Side-chain preferences of a minibinder against a cyanobacterial ester cyclase

The binder covered a patch of β-strands and adjoining loops on an ester cyclase from Cyanobacteriota. This surface combined aliphatic and aromatic side chains with polar and acidic ones, and the 83-residue minibinder met it mainly with strands of its own. All structures and binding outcomes described here were computed, with no experimental measurement behind them.

Target sequence, possibly one domain of the protein: MNPEDSKSILARLFDEVLTQDNQDLIDELYDESYEFIVPKLAGMTTNVVQGRENFKKRVTAFRNSFPDVVYSIDSFVSNGEIVATSFTFSGTHTNEFAGFPASNRRVDVTGIHFAQLQNGKIVKTWAGFTNIAEVLAA

Starting binder sequence: MSIDAQGLTAEEAKKKIEEKADEYRKEHPEVKNVEILSKEYEGKGSDGKRRESYAFYLLANNRPLLSVAIDRDGNANVTIFED

Backbone model:
Amino acid sequence: MNPEDSKSILARLFDEVLTQDNQDLIDELYDESYEFIVPKLAGMTTNVVQGRENFKKRVTAFRNSFPDVVYSIDSFVSNGEIVATSFTFSGTHTNEFAGFPASNRRVDVTGIHFAQLQNGKIVKTWAGFTNIAEVLAA
Amino acid sequence: MSIDAQGLTAEEAKKKIEEKADEYRKEHPEVKNVEILSKEYEGKGSDGKRRESYAFYLLANNRPLLSVAIDRDGNANVTIFED
């Protein structure tokens, strides 16, 4: 896939799906058999979400914890099949997330996101927040 | 798999992730594609200031194993994807 086309897909993911909560676009951008992988990080449980419809439920659950979330993309790099993205989200931590009770503070959390693209659709992602335990515990 | 990148320059961090790639190749000779992607970008720190940052991503057959993000001040964030 052309790197500029893959960057456009990822930009729509972060802006339209995740920031604007436009979950109807998940059917357009994601393969039906999509897998969402949250790798095991210190202090967190690794989780695999199988299927595009289950991913929609995960997006809803994340939104319940950070209802005003805004994602900013810091960088993209691609080898043609994988797009690696560095991002920041900003939001107010209003409900329990990842074992941390609601802090009701505004937070900035950095993360990384890898997307595997096939036939113009996202088929698999790996994502993690790089400083979330420190931010939410503070 | 682990890496300590705190306090390193971008060049030192790159060298360490290249060493990890070589270790992985030796341990997994059946893996045909072990690749490092890298990107220089402007990152936002916890203090709200933007700094020149470098990201390194280690992949095996397009599966992420490890990422390192490091700024010019040597602040490092490491993510491990291998269980």

At the outset, the binder's first strand lay along target residues Asp74 to Asn79, while its second reached the hydrophobic Ala84, Ile112 and Phe114. Later segments met target Trp126 and Thr130. Each step applied script-chosen edits to the current lead, initially the starting design.

Step 1. With L59F/N62W/I80V engineered into the binder, the target was predicted to find it a far looser partner. Binder Asn62, in a loop, had hydrogen-bonded to target Asn79 and Glu81, Leu59 had rested on target Phe114, and Ile80 had grazed target Pro39. The variant could not be placed reliably. Lost hydrogen bonding and added aromatic bulk were both plausible causes.

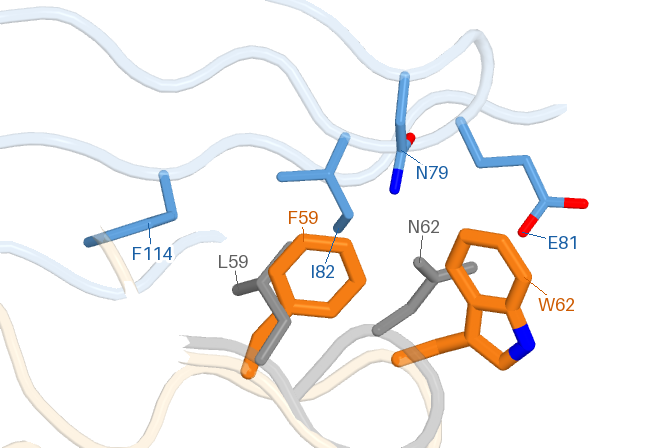
N62W and L59F overlaid on the earlier pose, with old side chains gray, new ones orange, and target Asn79, Glu81, Ile82 and Phe114 blue. Throughout, dashed lines are the polar contacts of just the one model drawn; the discussion ignores those that don't recur across predictions.

Step 2. The S67N/D83E variant was predicted to engage the target less strongly than the current lead did. On the third strand, Asn67 pressed against target Ile112, which serine had only brushed, while terminal residue 83 made no lasting contact in either form. Binder Leu37 lost target Asn79, however, and binder Phe81 lost target Phe114, suggesting that the larger amide disturbed the fit.

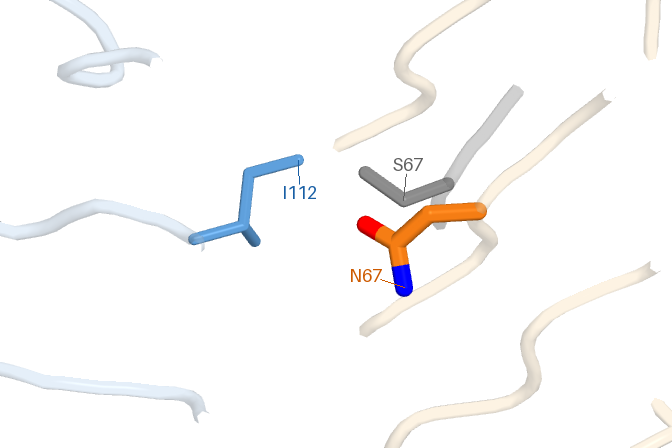
S67N beside target Ile112.

Step 3. Introduced into the binder, Y57K/T79V gave a severely compromised predicted affinity. Second-strand Tyr57 had covered target Val77, Ala84, Ile112 and Phe114 and hydrogen-bonded to Ser86, whereas binder Thr79 had only skimmed the surface. No dependable pose emerged, perhaps because lysine brought a charge to a hydrophobic patch.

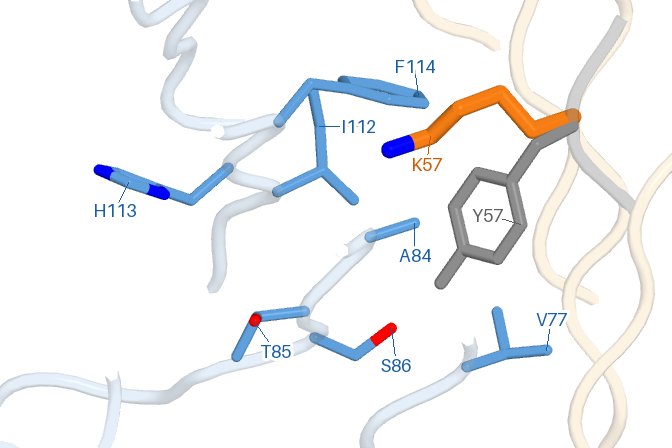
Y57K overlaid on the earlier pose, with target Val77, Ala84, Ser86, Ile112 and Phe114.

Step 4. With K39F/E42P/I80V included, the binder was expected to underperform the current lead by a wide margin. On the first strand, Phe39 kept lysine's contact with target Val77 but exchanged Phe76 for Ser75 and Ser86. Pro42 and Val80 gave up faint contacts with target Asp74 and Pro39, respectively. Proline, which lacks a backbone amide hydrogen, may also have disrupted the strand.

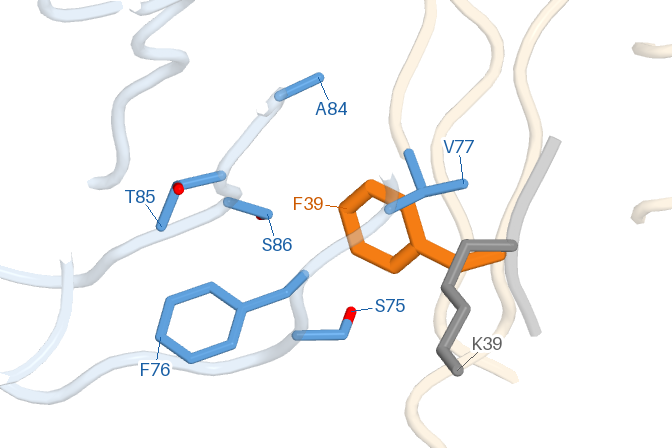
K39F with target Ser75, Phe76, Val77 and Ser86.

Step 5. For S38T/K39V, the computed call was better binding, and the variant became the current lead. Binder Val39 sat against target Ser75 and Val77, where lysine had lain on Phe76 and Val77; residue 38 still only grazed Val77. Both new residues were β-branched, a shape that favors strands, so they may have steadied the first strand.

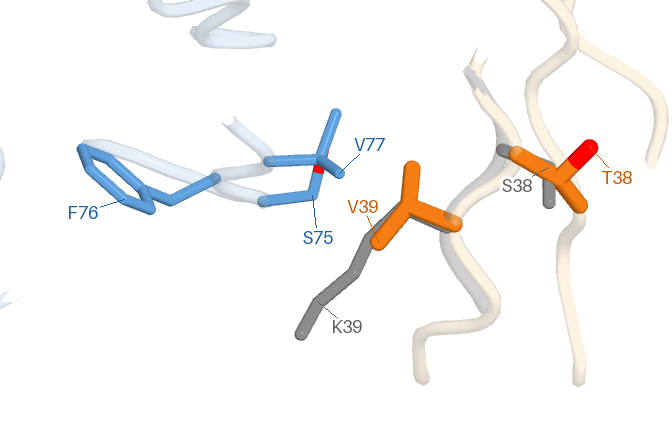
K39V and S38T with target Ser75, Phe76 and Val77.

Step 6. Y41N/F81I was predicted to strongly disfavor complex formation. In the current lead, binder loop residue Phe81 nestled among target Pro39, Ile112, Phe114, Trp126 and Ala127; isoleucine no longer reached Pro39 or Ala127. Binder Asn41 merely brushed target Asp74 and Ser75, on which tyrosine had rested. Removing both rings probably left too much surface uncovered.

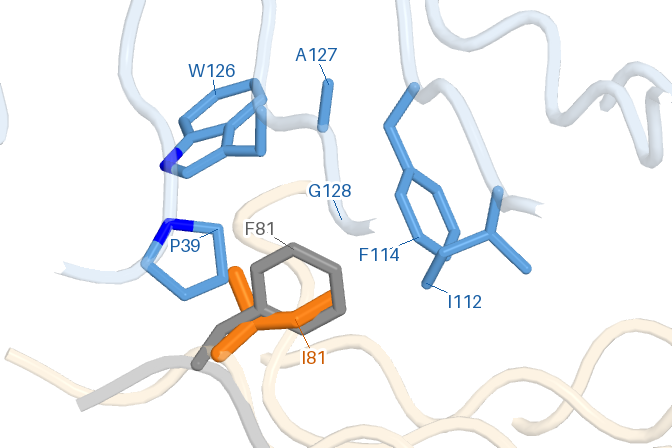
F81I with target Pro39, Ile112, Phe114, Trp126 and Ala127.

Step 7. Once E35V/S67K was built in, the binder was modelled as a much looser partner. First-strand Glu35 had hydrogen-bonded to target Asn79, and binder Ser67 had fitted against target Ile112 and Phe114. The variant's placement was uncertain, but a valine side chain cannot make that bond, and lysine was probably too long and charged for the serine's niche.

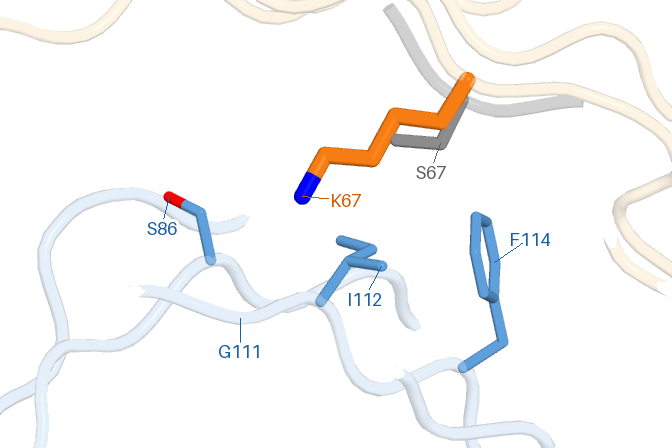
S67K overlaid on the earlier pose, with target Ser86, Gly111, Ile112 and Phe114.

Step 8. The I17V/E19A/N77M variant engaged the target less strongly in the prediction than the current lead did. Helix positions 17 and 19 had no persistent target contact. Fourth-strand Met77 kept target Thr130 and added Thr110, and binder Leu59 gained target Ile82, but binder Phe81 lost target Pro39. These mixed changes did not clearly explain the decline.

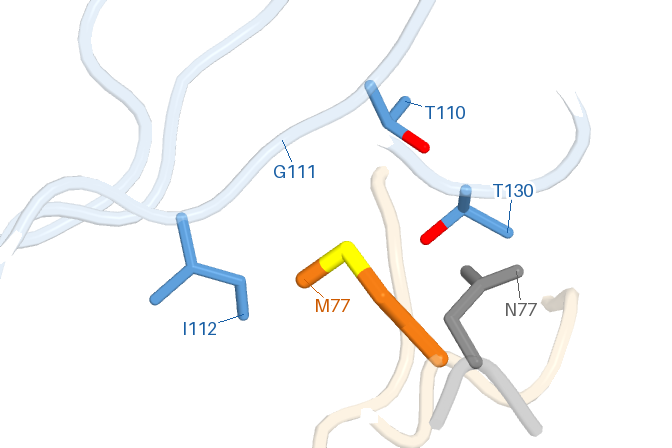
N77M with target Thr110, Gly111, Ile112 and Thr130.

Step 9. Introducing A55G/A69N/T79V improved the predicted affinity, and all three edits were carried forward. Fourth-strand Val79 lay against target Ile112 and Thr130, where threonine had engaged only Ile112. Binder Asn69 came into light contact with target Ser86 and Ile112, while position 55 stayed out of contact. Exchanging a hydroxyl for a methyl plausibly suited this nonpolar site, although T79V had not compensated for Y57K in step 3.

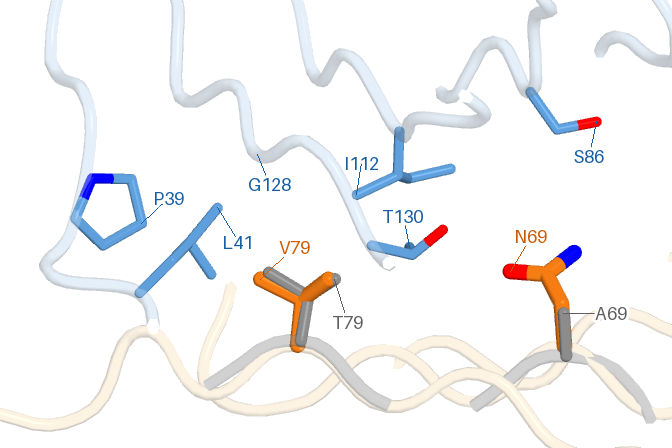
T79V and A69N with target Ser86, Ile112 and Thr130.

Step 10. Carrying L37V/N62L/V79G, the binder was expected to fall far short of the current lead. It adopted a different pose, with Leu62 on target Val77, Ser78, Asn79 and Ile82 and the asparagine's hydrogen bonds gone. Binder residue 37 left target Val77, and Gly79 left target Ile112 and Thr130, each making only glancing contacts elsewhere. The replaced side chains may together have fixed the binder's orientation.

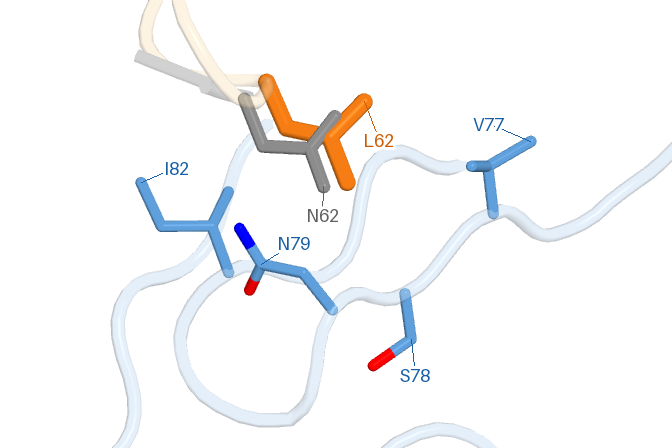
N62L with target Val77, Ser78, Asn79 and Ile82, the old binder overlaid on the new pose.

Step 11. For E35D/S67T/F81E, the computed call was far worse binding. No trustworthy pose was obtained. Glutamate at binder position 81 would have put a charge where the ring had met target Phe114 and Trp126. The shorter Asp35 may also have fallen short of target Asn79, and the branched Thr67 may have crowded target Ile112.

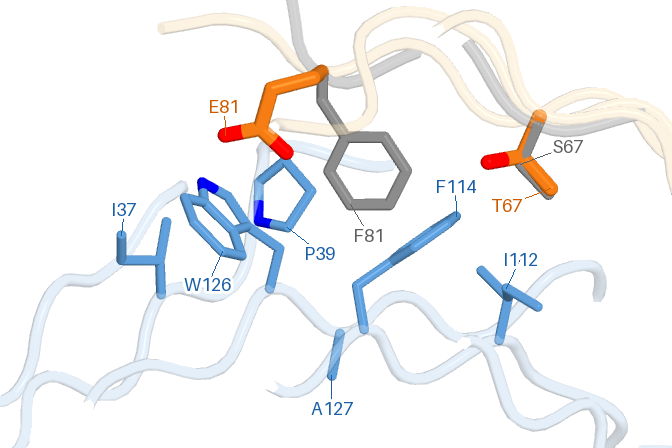
F81E and S67T overlaid on the earlier pose, with target Pro39, Ile112, Phe114 and Trp126.

Step 12. Y41Q/Y57H likely disfavored complex formation, according to the prediction. Binder His57 retained target Ala84, Ile112 and Phe114 but lost Val77. Binder Gln41 and Arg72 gained hydrogen bonds to the backbone of target Asp74, as did binder Asn69 to target Ser86. The new bonds apparently did not repay the loss of the two tyrosines.

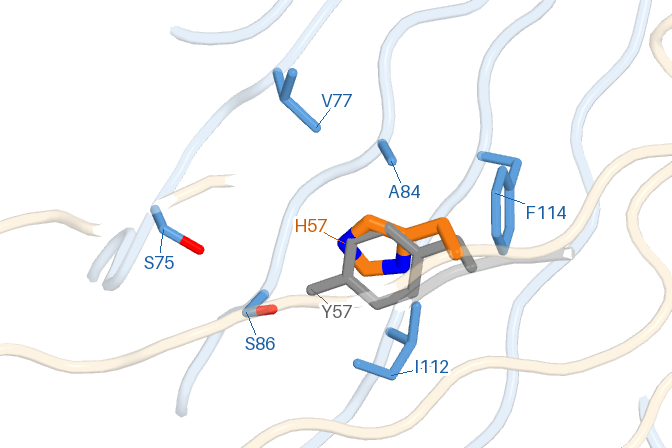
Y57H with target Val77, Ala84, Ile112 and Phe114.

Step 13. With Y57F/R63K/F81K engineered in, the target was predicted to find the binder a far looser partner. Binder Lys81 held none of phenylalanine's contacts, Lys63 only skimmed target Trp126 where arginine had rested, and Phe57 lost target Val77. Gains along the binder's first strand seemed unable to offset the exposure of the target's aromatic patch.

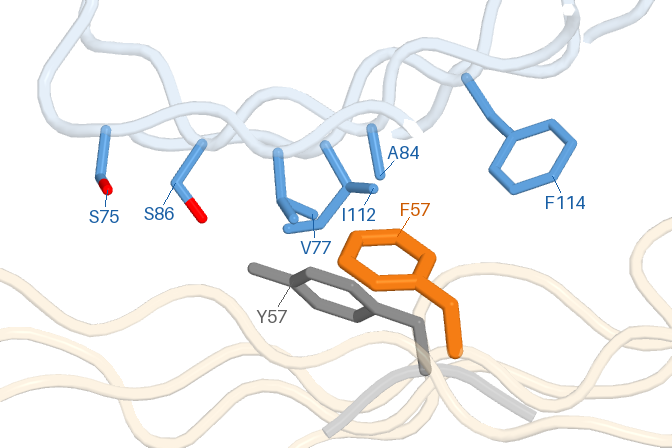
Y57F with target Val77, Ala84, Ile112 and Phe114.

Step 14. The V39K/Y41F/V79T variant was modelled to engage the target less strongly than the current lead did. Two of its edits reversed earlier ones: binder Thr79 lost target Thr130, while Lys39 added target Phe76. Binder Phe41 kept tyrosine's contacts with target Asp74 and Ser75. The result was consistent with a preference for both valines, though the missing tyrosine hydroxyl could also have mattered.

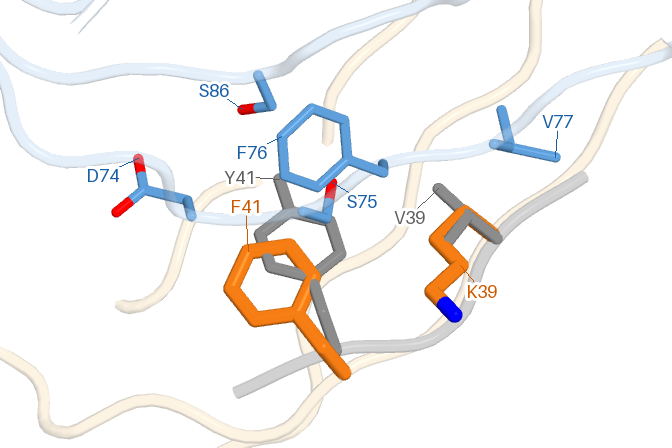
V39K and Y41F with target Asp74, Ser75, Phe76 and Val77.

Step 15. Introduced into the binder, Y41N/S67L greatly compromised the computed affinity. Asn41 hydrogen-bonded to the backbone of target Asp74, and Leu67 kept serine's partners, target Ile112 and Phe114. Binder Val79 and Phe81 both lost Ile112, however, suggesting that leucine's bulk held its neighbors away from the surface.

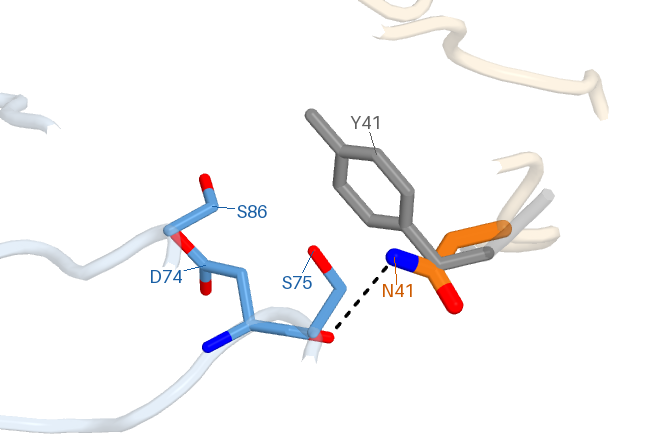
Y41N with target Asp74, Ser75 and Ser86.

Step 16. With N62I/N69L/N77H included, the binder was expected to underperform the current lead greatly. Ile62 leaned on target Glu81, Ile82 and Gln116 but forfeited the hydrogen bonds to Asn79 and Glu81. Binder Leu69 settled on target Ile112, and His77 hydrogen-bonded to target Thr130. Losing the loop's polar anchor probably outweighed these gains.

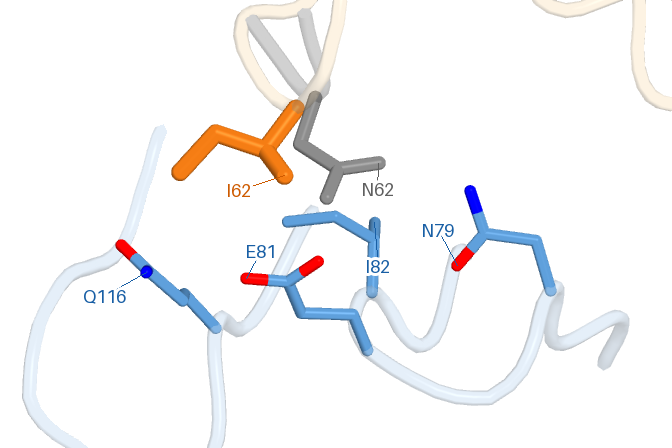
N62I with target Asn79, Glu81, Ile82 and Gln116.

The best design was therefore that of step 9, carrying S38T/K39V/A55G/A69N/T79V. It was predicted to bind far better than the starting design, with a confidently modelled interface.

Final binder sequence: MSIDAQGLTAEEAKKKIEEKADEYRKEHPEVKNVEILTVEYEGKGSDGKRRESYGFYLLANNRPLLSVNIDRDGNANVVIFED

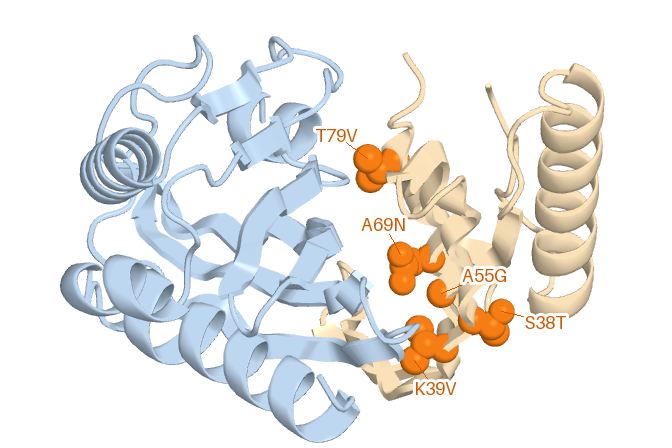
The final complex, with the target pale blue, the binder pale orange, and side chains that differ from the start as orange spheres.

Because no edit was tested alone, the preferences at individual positions remained inferences. The predictions favored aromatic cover for the target's hydrophobic center: binder Tyr57 over target Val77, Ala84, Ile112 and Phe114, and binder Phe81 against target Pro39, Ile112, Phe114, Trp126 and Ala127. Binder Leu37, Leu59, Arg63 and Pro64 extended this packing, together with compact valines at 39 and 79 and a small serine at 67. At the polar margins, the favored design kept Tyr41 on target Asp74 and Ser75, Asn77 on target Thr130, Glu35 hydrogen-bonded to target Asn79, and Asn62 hydrogen-bonded to target Asn79 and Glu81.

The predictions disfavored variants with charged or smaller residues at binder positions 57 and 81, larger ones at 67, hydrophobic ones at 62, a replacement for Tyr41, or proline in the first strand. Added hydrogen bonds did not improve predicted binding when aromatic packing or the Asn62 anchor was given up at the same time.